The starting design is a nanobody of 114 residues, modelled against a largely helical stretch of a tail assembly chaperone.

Target sequence: MTFEVPASQASIKQNQFEFKIPGERKGRSLPKMEFLPLGIRNRMAQAAKPLQAAEEAGRKPSDDELEAMGQVQLDLLERYSPGVTDALDETQLSALLVAWQEASGISVGE

Starting nanobody: QVQLVESGGGLVQAGGSLRLSCAASGSNIGFYYVGWYRQAPGKQRELVAAIGMFGRTNYADSVKGRFTLSRDNAKNTVYLQMNSLKPEDTAVYYCNVDGLRSYWGQGTQVTVSS

Co-folded model of the target and the binder:
């Protein structure tokens, strides 16, 4: 007897974030951030801890702390949209990350 | 290339007000930490006001109650409302956005005369 894991809420279309890359006719999609697998959410949480500590201390994050969080987010974009980090420049990737956060109901510093 | 453009600086008498603006050129950029810093001649750059990705707003003690950081998401612009200005507030004010990288503006001069 094999236990079957139930289908994820991430598979529901309303829980997907959709976007288009310039020059591509077909859109891409990836799960909204709250529907990411637990292990991925834990990776994001670990990278965010130094940023939270800096914020609570009134300290500006270091370059290393920013790079660690940024790299986790870029890895996630690439995981769910293969080739995106080769197709877009830094400004475009930053805008895409903001759009993904906003679609996911995550607002930094509102 | 991302450029932050500060505006709203100038000369003002003590007790006056100024509103600084900071906008990213060309596109919306994400941030983990955004704020205003200032540097007076011969002094180190110091935090004035900032807000982080977890929603905490931090103000320097010297400006608390007088300065207000705010954001207009529709315009992708961050503001610093500076009230009850003092000569000690004279400095170059820099906008900083920490996202995938740390971005800095070129600065805007604020001069408060007695």
């Amino acid at each position: 007897m094999t236990f079957e894991v139930p289908a994820s809420q991430a598979s529901i279309k309303q829980n997907q974030f959709e976007f288009k890359i310039p020059g591509e006719r077909k859109g891409r999609s990836l799960p909204k951030m709250e529907f990411l697998p637990l292990g991925i959410r834990n990776r994001m949480a670990q990278a965010a801890k130094p940023l939270q500590a800096a914020e609570e201390a009134g300290r500006k994050p270091s370059d290393d702390e920013l790079e660690a969080m940024g790299q986790v987010q870029l890895d996630l974009l690439e995981r769910y949209s293969p080739g995106v980090t080769d197709a877009l420049d830094e400004t475009q990737l930053s805008a895409l990350l903001v759009a993904w956060q906003e679609a996911s109901g995550i607002s930094v510093g509102e | 290339q991302v450029q932050l453009v500060e505006s709203g600086g100038g000369l003002v008498q003590a007790g006056g007000s100024l509103r600084l603006s900071c906008a990213a050129s060309g596109s919306n950029i994400g941030f983990y930490y955004v704020g205003w810093y200032r540097q007076a001649p011969g002094k180190q750059r110091e935090l004035v006001a900032a807000i982080g990705m977890f929603g905490r707003t931090n103000y320097a003690d010297s400006v608390k109650g007088r300065f207000t950081l705010s954001r207009d998401n529709a315009k992708n612009t961050v503001y610093l409302q500076m009230n009850s200005l003092k000569p000690e507030d004279t400095a170059v004010y820099y906008c900083n956005v920490d996202g995938l990288r740390s971005y800095w503006g070129q600065g805007t001069q604020v001069t408060v005369s007695s």

Both chains are numbered sequentially, without an antibody numbering scheme. The nanobody uses all three binding loops. In CDR1, Tyr32 lies against the target's Leu51, Leu66, Met69 and Gln73, with Tyr33 beside the target's Lys60 and Pro61. CDR2 gathers around the target's Glu55. In CDR3, Leu100 sits between target helices, while Asp98 and Arg101 pair with the target's Lys60 and Glu90.

Every structure and effect described here is a model's prediction, plausible but untested by experiment. Each round mutates the parent, the best nanobody so far, and is judged against it.

Round 1 changes serine 27 to glycine and phenylalanine 54 to arginine, which is expected to hurt badly. The model can no longer place the nanobody reliably. Ser27 only grazes the target's Thr91, whereas Phe54 rests against its Ala48, Leu51, Gln52 and Glu55. Replacing that ring with a charged chain is the likelier cause, though the mutations are not separated.

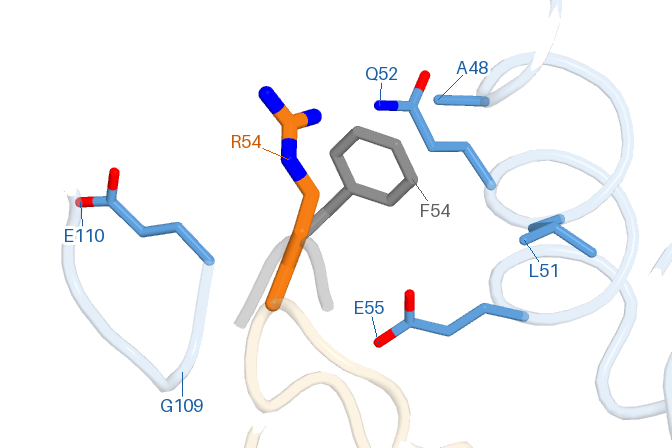
Phenylalanine 54 to arginine near the target's Ala48, Leu51, Gln52 and Glu55, with the old side chain gray, the new one orange and target residues blue. Only one of the repeated predictions is pictured each time, with dashes for its possible hydrogen bonds; a bond that most other predictions lack is treated as absent in the text.

In round 2, phenylalanine 54 to aspartate and asparagine 58 to glutamate are also expected to hurt severely, leaving no dependable pose. The parent's Asn58 hydrogen bonds to the backbone of the target's Glu55. Both mutations bring negative charge toward this acidic residue, so repulsion may add to the loss of the ring.

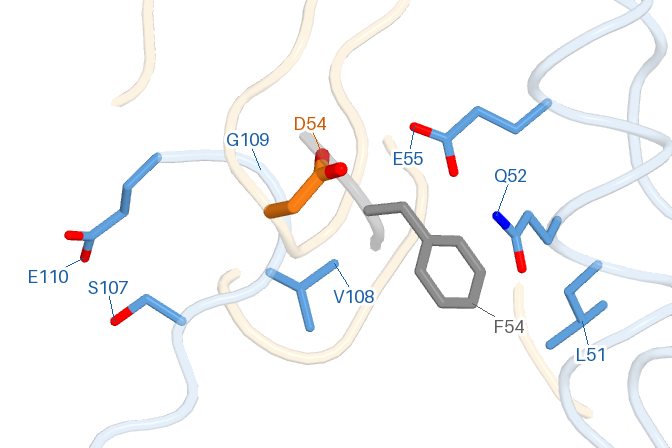
Phenylalanine 54 to aspartate, laid onto the parent's pose, near the target's Leu51, Gln52 and Glu55.

Round 3, glycine 30 to tyrosine, is expected to help, and the variant becomes the parent. Glycine barely reaches the target's Ser94 and Val98. Tyrosine lies against Gln73, Ser94, Leu97, Val98 and Gln101 of the target, hydrogen bonding to Gln73 and, through its backbone, to Ser94. Covering this partly polar surface apparently outweighs a lost hydrogen bond from the nanobody's Asn73 to the target's Glu110.

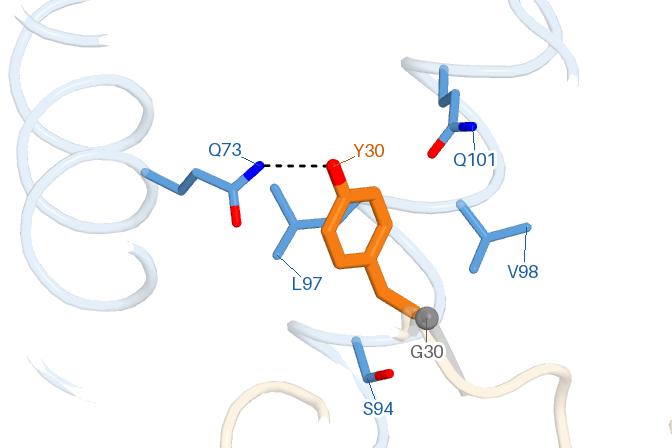
Glycine 30 to tyrosine among the target's Gln73, Ser94, Leu97, Val98 and Gln101.

Round 4 combines isoleucine 51 to serine with arginine 101 to histidine. Little change is expected, and the parent stays. Serine gives up isoleucine's contact with the target's Glu110. Histidine remains against the target's Glu90, with a hydrogen bond in place of the salt bridge, which seems adequate in this setting.

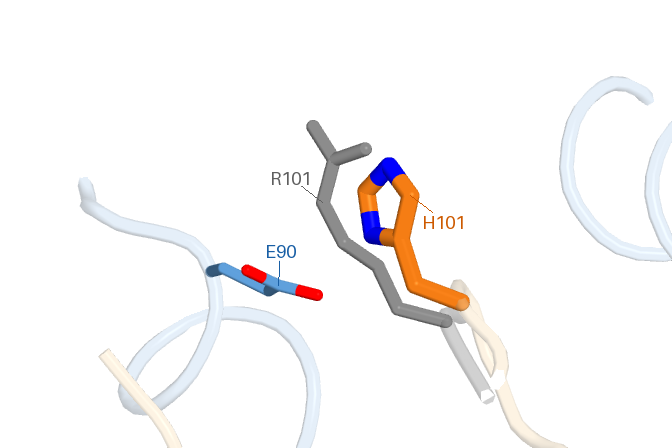
Arginine 101 to histidine beside the target's Glu90.

Tyrosine 33 to aspartate and asparagine 58 to lysine, in round 5, are expected to hurt greatly, and the model finds no convincing arrangement. Aspartate cannot cover the target's Lys60 and Pro61 as the ring does. Lysine may also disturb Asn58's contacts with the target's Glu55 backbone and Gly58, so either mutation could contribute.

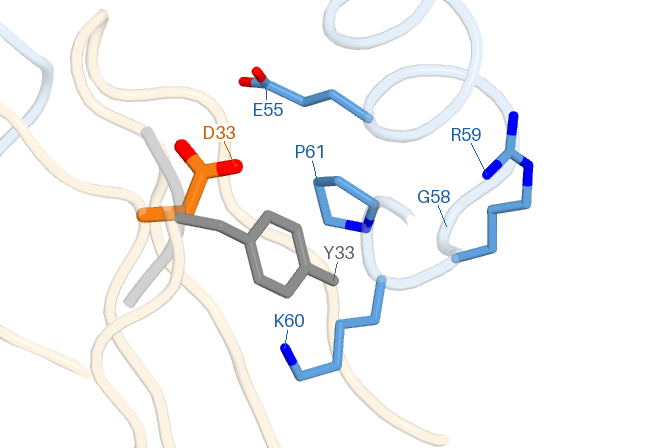
Tyrosine 33 to aspartate, laid onto the parent's pose, near the target's Lys60 and Pro61.

Round 6 makes phenylalanine 31 to isoleucine and serine 102 to aspartate. The pair is expected to help and is carried forward. Phe31 touches the target's Val108 and Ser102 skims its Lys60, but neither replacement holds a steady contact. Elsewhere, the nanobody's Asn73 meets the target's Ser107, and its Tyr103 loses a hydrogen bond to the target's Glu90. These contacts do not explain the gain.

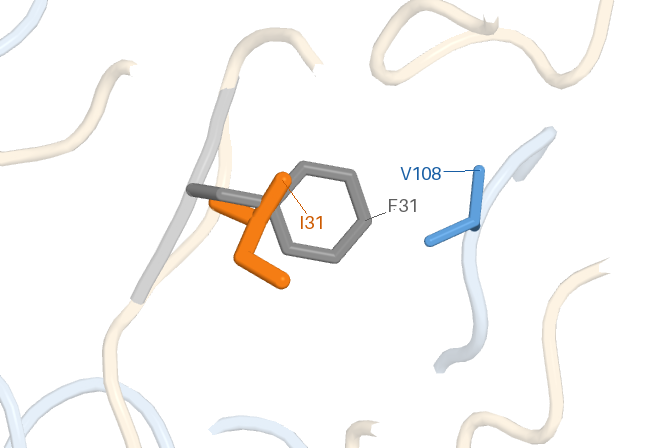
Phenylalanine 31 to isoleucine near the target's Val108.

In round 7, asparagine 28 to tyrosine is expected to hurt. Asparagine sits against the target's Val98, while the larger ring only brushes Ser94, Ala95 and Val98 on that helix. It seems to fit this spot less well, and a new salt bridge from the nanobody's Asp102 to the target's Lys60 does not compensate.

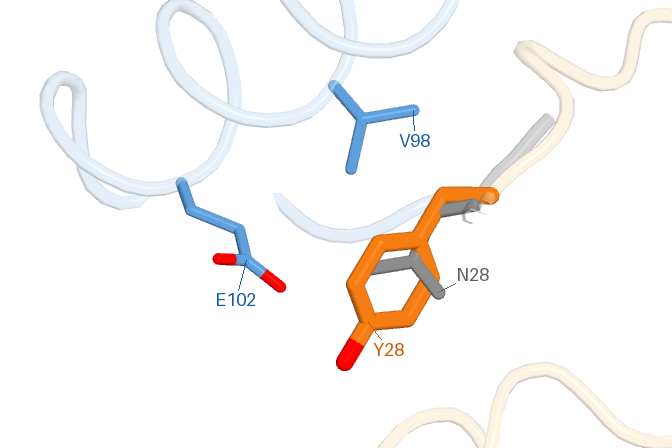
Asparagine 28 to tyrosine near the target's Val98 and Glu102.

Round 8 pairs tyrosine 30 to serine with methionine 53 to phenylalanine, and this too is expected to hurt. Serine keeps the backbone hydrogen bond to the target's Ser94 but none of the ring's contacts. Phe53 reaches the target's Met69 and Val108, yet loses a backbone bond to its Gly109. Given round 3, losing the tyrosine probably matters.

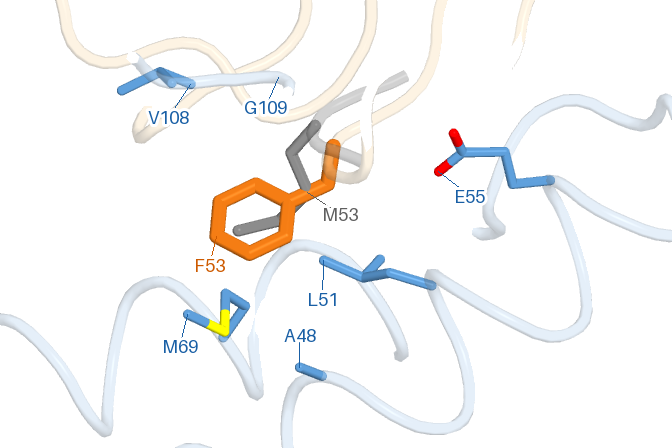
Methionine 53 to phenylalanine among the target's Leu51, Glu55, Met69, Val108 and Gly109.

With asparagine 28 to tryptophan and leucine 100 to glutamine, round 9 is expected to hurt considerably. No trustworthy pose emerges. Leu100 nestles among the target's Gly70, Leu74, Leu93, Ser94 and Leu97, a mostly hydrophobic pocket where an amide would likely lack partners. A bulky ring at position 28 may add to the damage.

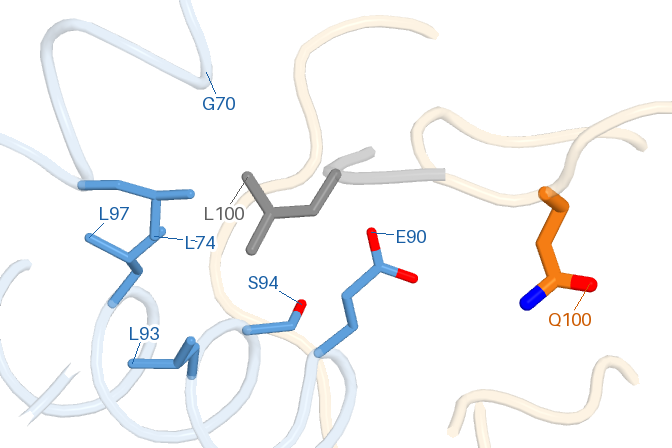
Leucine 100 to glutamine, laid onto the parent's pose, among the target's Gly70, Leu74, Leu93 and Leu97.

Round 10, aspartate 98 to valine, is expected to help and supplies the next parent. Aspartate forms a salt bridge with the target's Lys60 while lying against its Leu66. Valine keeps the leucine contact, and the nanobody's Asp102 takes over the salt bridge. The likely benefit is a nonpolar neighbour for the leucine, with the lysine still paired.

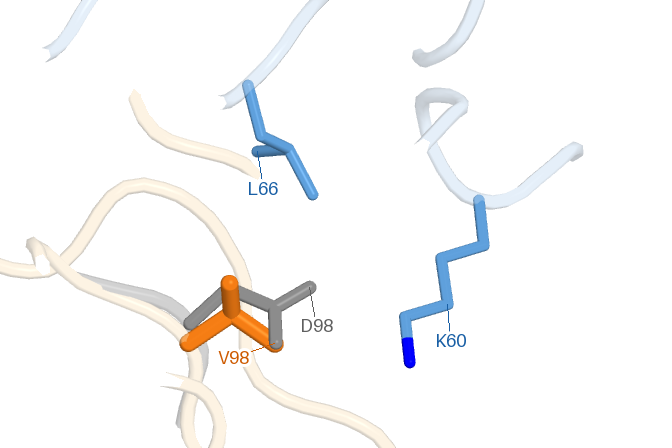
Aspartate 98 to valine by the target's Lys60 and Leu66.

Round 11 tries arginine 101 to histidine alone, and it is expected to hurt sharply. Without arginine's salt bridge to the target's Glu90, the model cannot settle on a pose. Round 4 tolerated this mutation, but alongside Ser51 and in an earlier parent. Perhaps arginine matters more now that the nanobody's Tyr103 no longer bonds to Glu90, though that is only an inference.

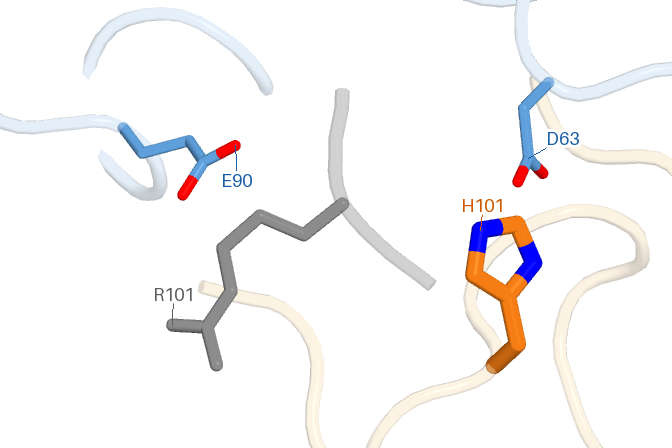
Arginine 101 to histidine, laid onto the parent's pose, with the target's Asp63 and Glu90.

In round 12, tyrosine 33 to glutamate is expected to hurt heavily, again leaving the placement uncertain. An acid might seem a good partner for the target's Lys60. This single mutation suggests instead that the ring's contact with Lys60 and Pro61 is worth more than a complementary charge.

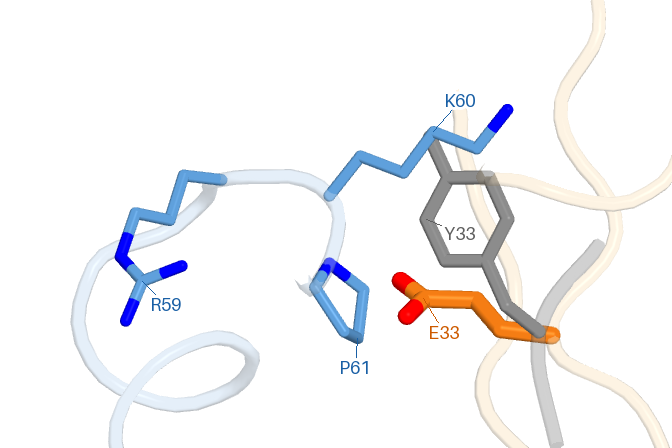
Tyrosine 33 to glutamate, laid onto the parent's pose, beside the target's Arg59, Lys60 and Pro61.

Glycine 52 to asparagine and leucine 100 to asparagine make up round 13, which is expected to hurt severely and yields no reliable complex. Gly52 lies just within reach of the target's Glu55, where a side chain may crowd the loop. Asn100 puts an amide among the target's leucines, echoing round 9, though neither round isolates this position.

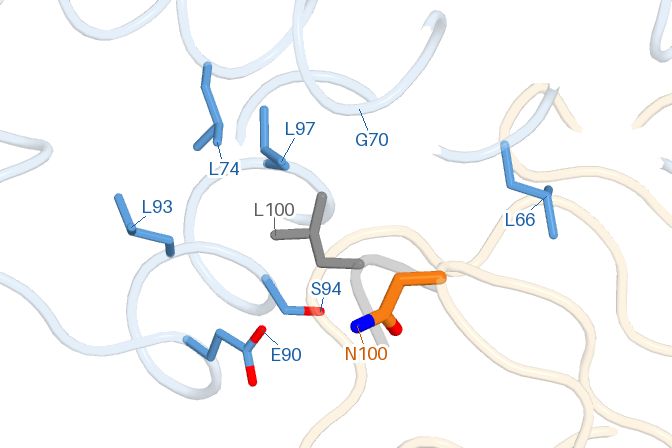
Leucine 100 to asparagine among the target's Gly70, Leu74, Leu93 and Leu97.

Round 14, tyrosine 32 to aspartate, is expected to hurt. Tyrosine spans the target's Leu51, Leu66, Met69, Gly70 and Gln73 and hydrogen bonds to Gln73, whereas aspartate reaches only Leu51. A short, charged side chain presumably leaves this largely nonpolar surface uncovered. The nanobody's Tyr30 also loses its hydrogen bond to the target's Gln101.

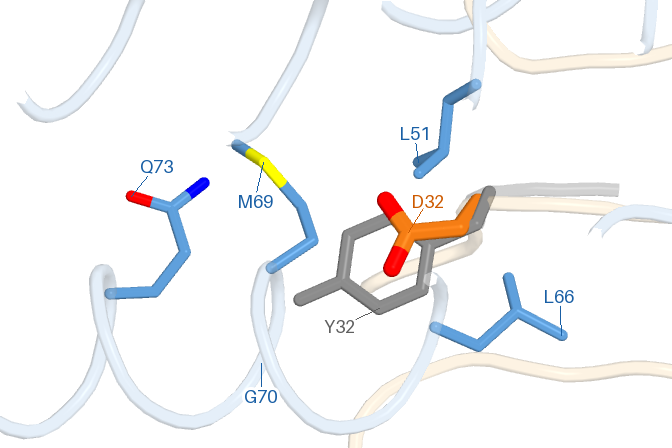
Tyrosine 32 to aspartate near the target's Leu51, Leu66, Met69, Gly70 and Gln73.

Round 15 changes tyrosine 30 to threonine and tyrosine 33 to aspartate. The pair is expected to hurt greatly, and the model offers no credible pose. One ring is removed from the target's Leu97, Val98 and Gln101, the other from its Lys60 and Pro61. Round 12 suggests that an acid at position 33 could be enough by itself.

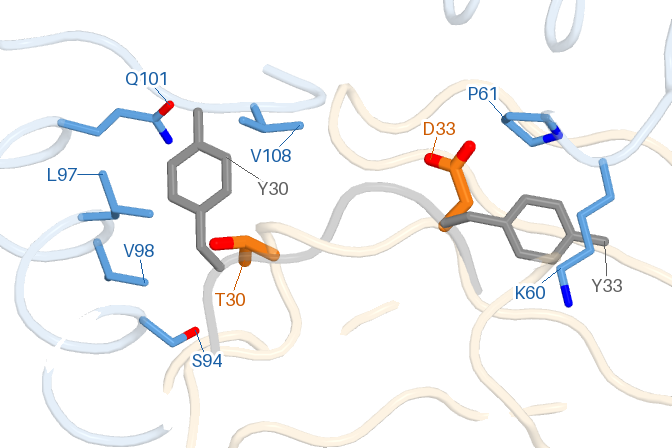
Tyrosine 30 to threonine and tyrosine 33 to aspartate, laid onto the parent's pose, with the target's Lys60, Pro61, Leu97, Val98 and Gln101.

In round 16, tyrosine 32 to phenylalanine and phenylalanine 54 to serine are expected to hurt badly. Phe32 still meets the target's Leu51, Leu66 and Met69 but loses Gly70 and Gln73, including the hydrogen bond. Ser54 only grazes the target's Glu55, vacating the surface around Ala48, Leu51 and Gln52. Both losses plausibly count.

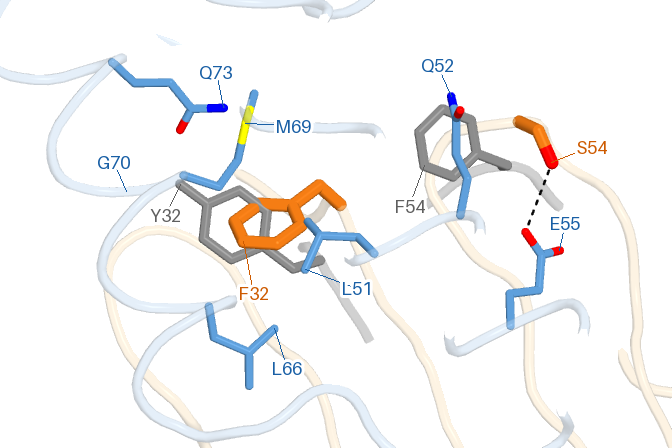
Tyrosine 32 to phenylalanine and phenylalanine 54 to serine, with the target's Leu51, Glu55, Leu66, Met69 and Gln73.

Round 17 brings isoleucine 51 to serine and aspartate 102 to glutamate, which together are expected to help and are kept. Neither residue at position 51 touches the target steadily. Glutamate preserves the salt bridge to the target's Lys60, although it approaches the like-charged Asp63. The nanobody's Met53 gains contact with the target's Val108, while its Tyr30 loses the hydrogen bond to the target's Gln73. The source of the gain is unclear.

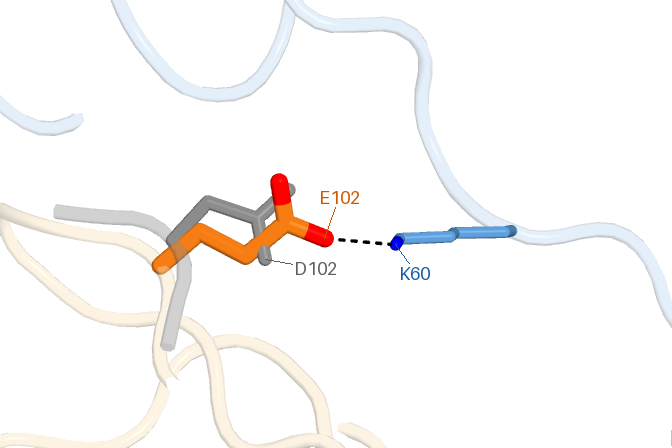
Aspartate 102 to glutamate beside the target's Lys60.

Tyrosine 30 to tryptophan and tyrosine 32 to phenylalanine, in round 18, are expected to hurt. Tryptophan reaches the target's Met69 and Gly70 but leaves its Val98 and Gln101. Phenylalanine cannot make tyrosine's hydrogen bonds to the target's Gln73 and Gly70 backbone. Both positions stay aromatic, which suggests that the hydroxyl groups or the exact ring fit matter too.

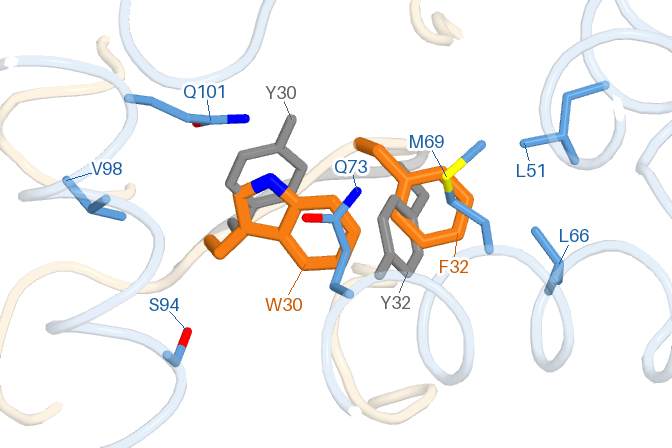
Tyrosine 30 to tryptophan and tyrosine 32 to phenylalanine among the target's Leu51, Leu66, Met69, Gln73, Val98 and Gln101.

The best design is the one from round 17. It carries glycine 30 to tyrosine, phenylalanine 31 to isoleucine, isoleucine 51 to serine, aspartate 98 to valine and serine 102 to glutamate. It is predicted to be far better than the start, and the model is confident of its interface.

Final nanobody: QVQLVESGGGLVQAGGSLRLSCAASGSNIYIYYVGWYRQAPGKQRELVAASGMFGRTNYADSVKGRFTLSRDNAKNTVYLQMNSLKPEDTAVYYCNVVGLREYWGQGTQVTVSS

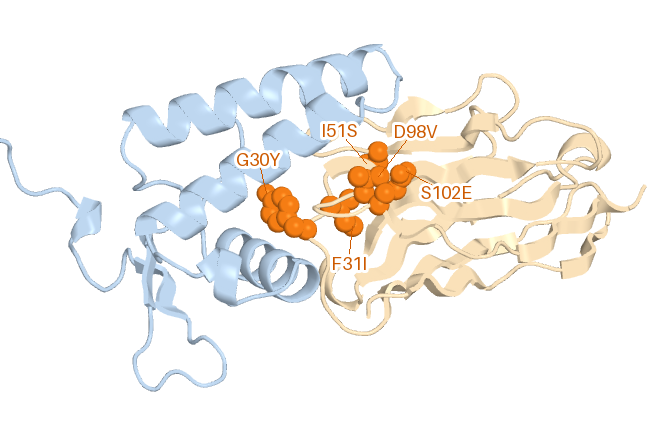
The whole final complex, with the target pale blue, the nanobody pale orange and the side chains that differ from the start as orange spheres.

Against this target, the predictions favor broad aromatic coverage in CDR1: Tyr30 over the target's Leu97, Val98 and Gln101, Tyr32 across its Leu51, Leu66, Met69 and Gln73, and Tyr33 against its Lys60 and Pro61. They also favor Phe54 beside the target's Leu51, with CDR2 backbone bonds to its Glu55, and Leu100 in the leucine-lined pocket, although both positions were only ever changed in pairs. CDR3 fares best with a small nonpolar residue at 98 against the target's Leu66, arginine at 101 facing its Glu90, and an acid at 102 facing its Lys60.

The predictions weigh against acids at nanobody positions 32 and 33, a bulky ring at 28 and, less certainly, small polar residues at 30 and polar or charged ones at 54 and 100. They favor keeping charge where it can pair with the target without displacing a ring or a nonpolar contact.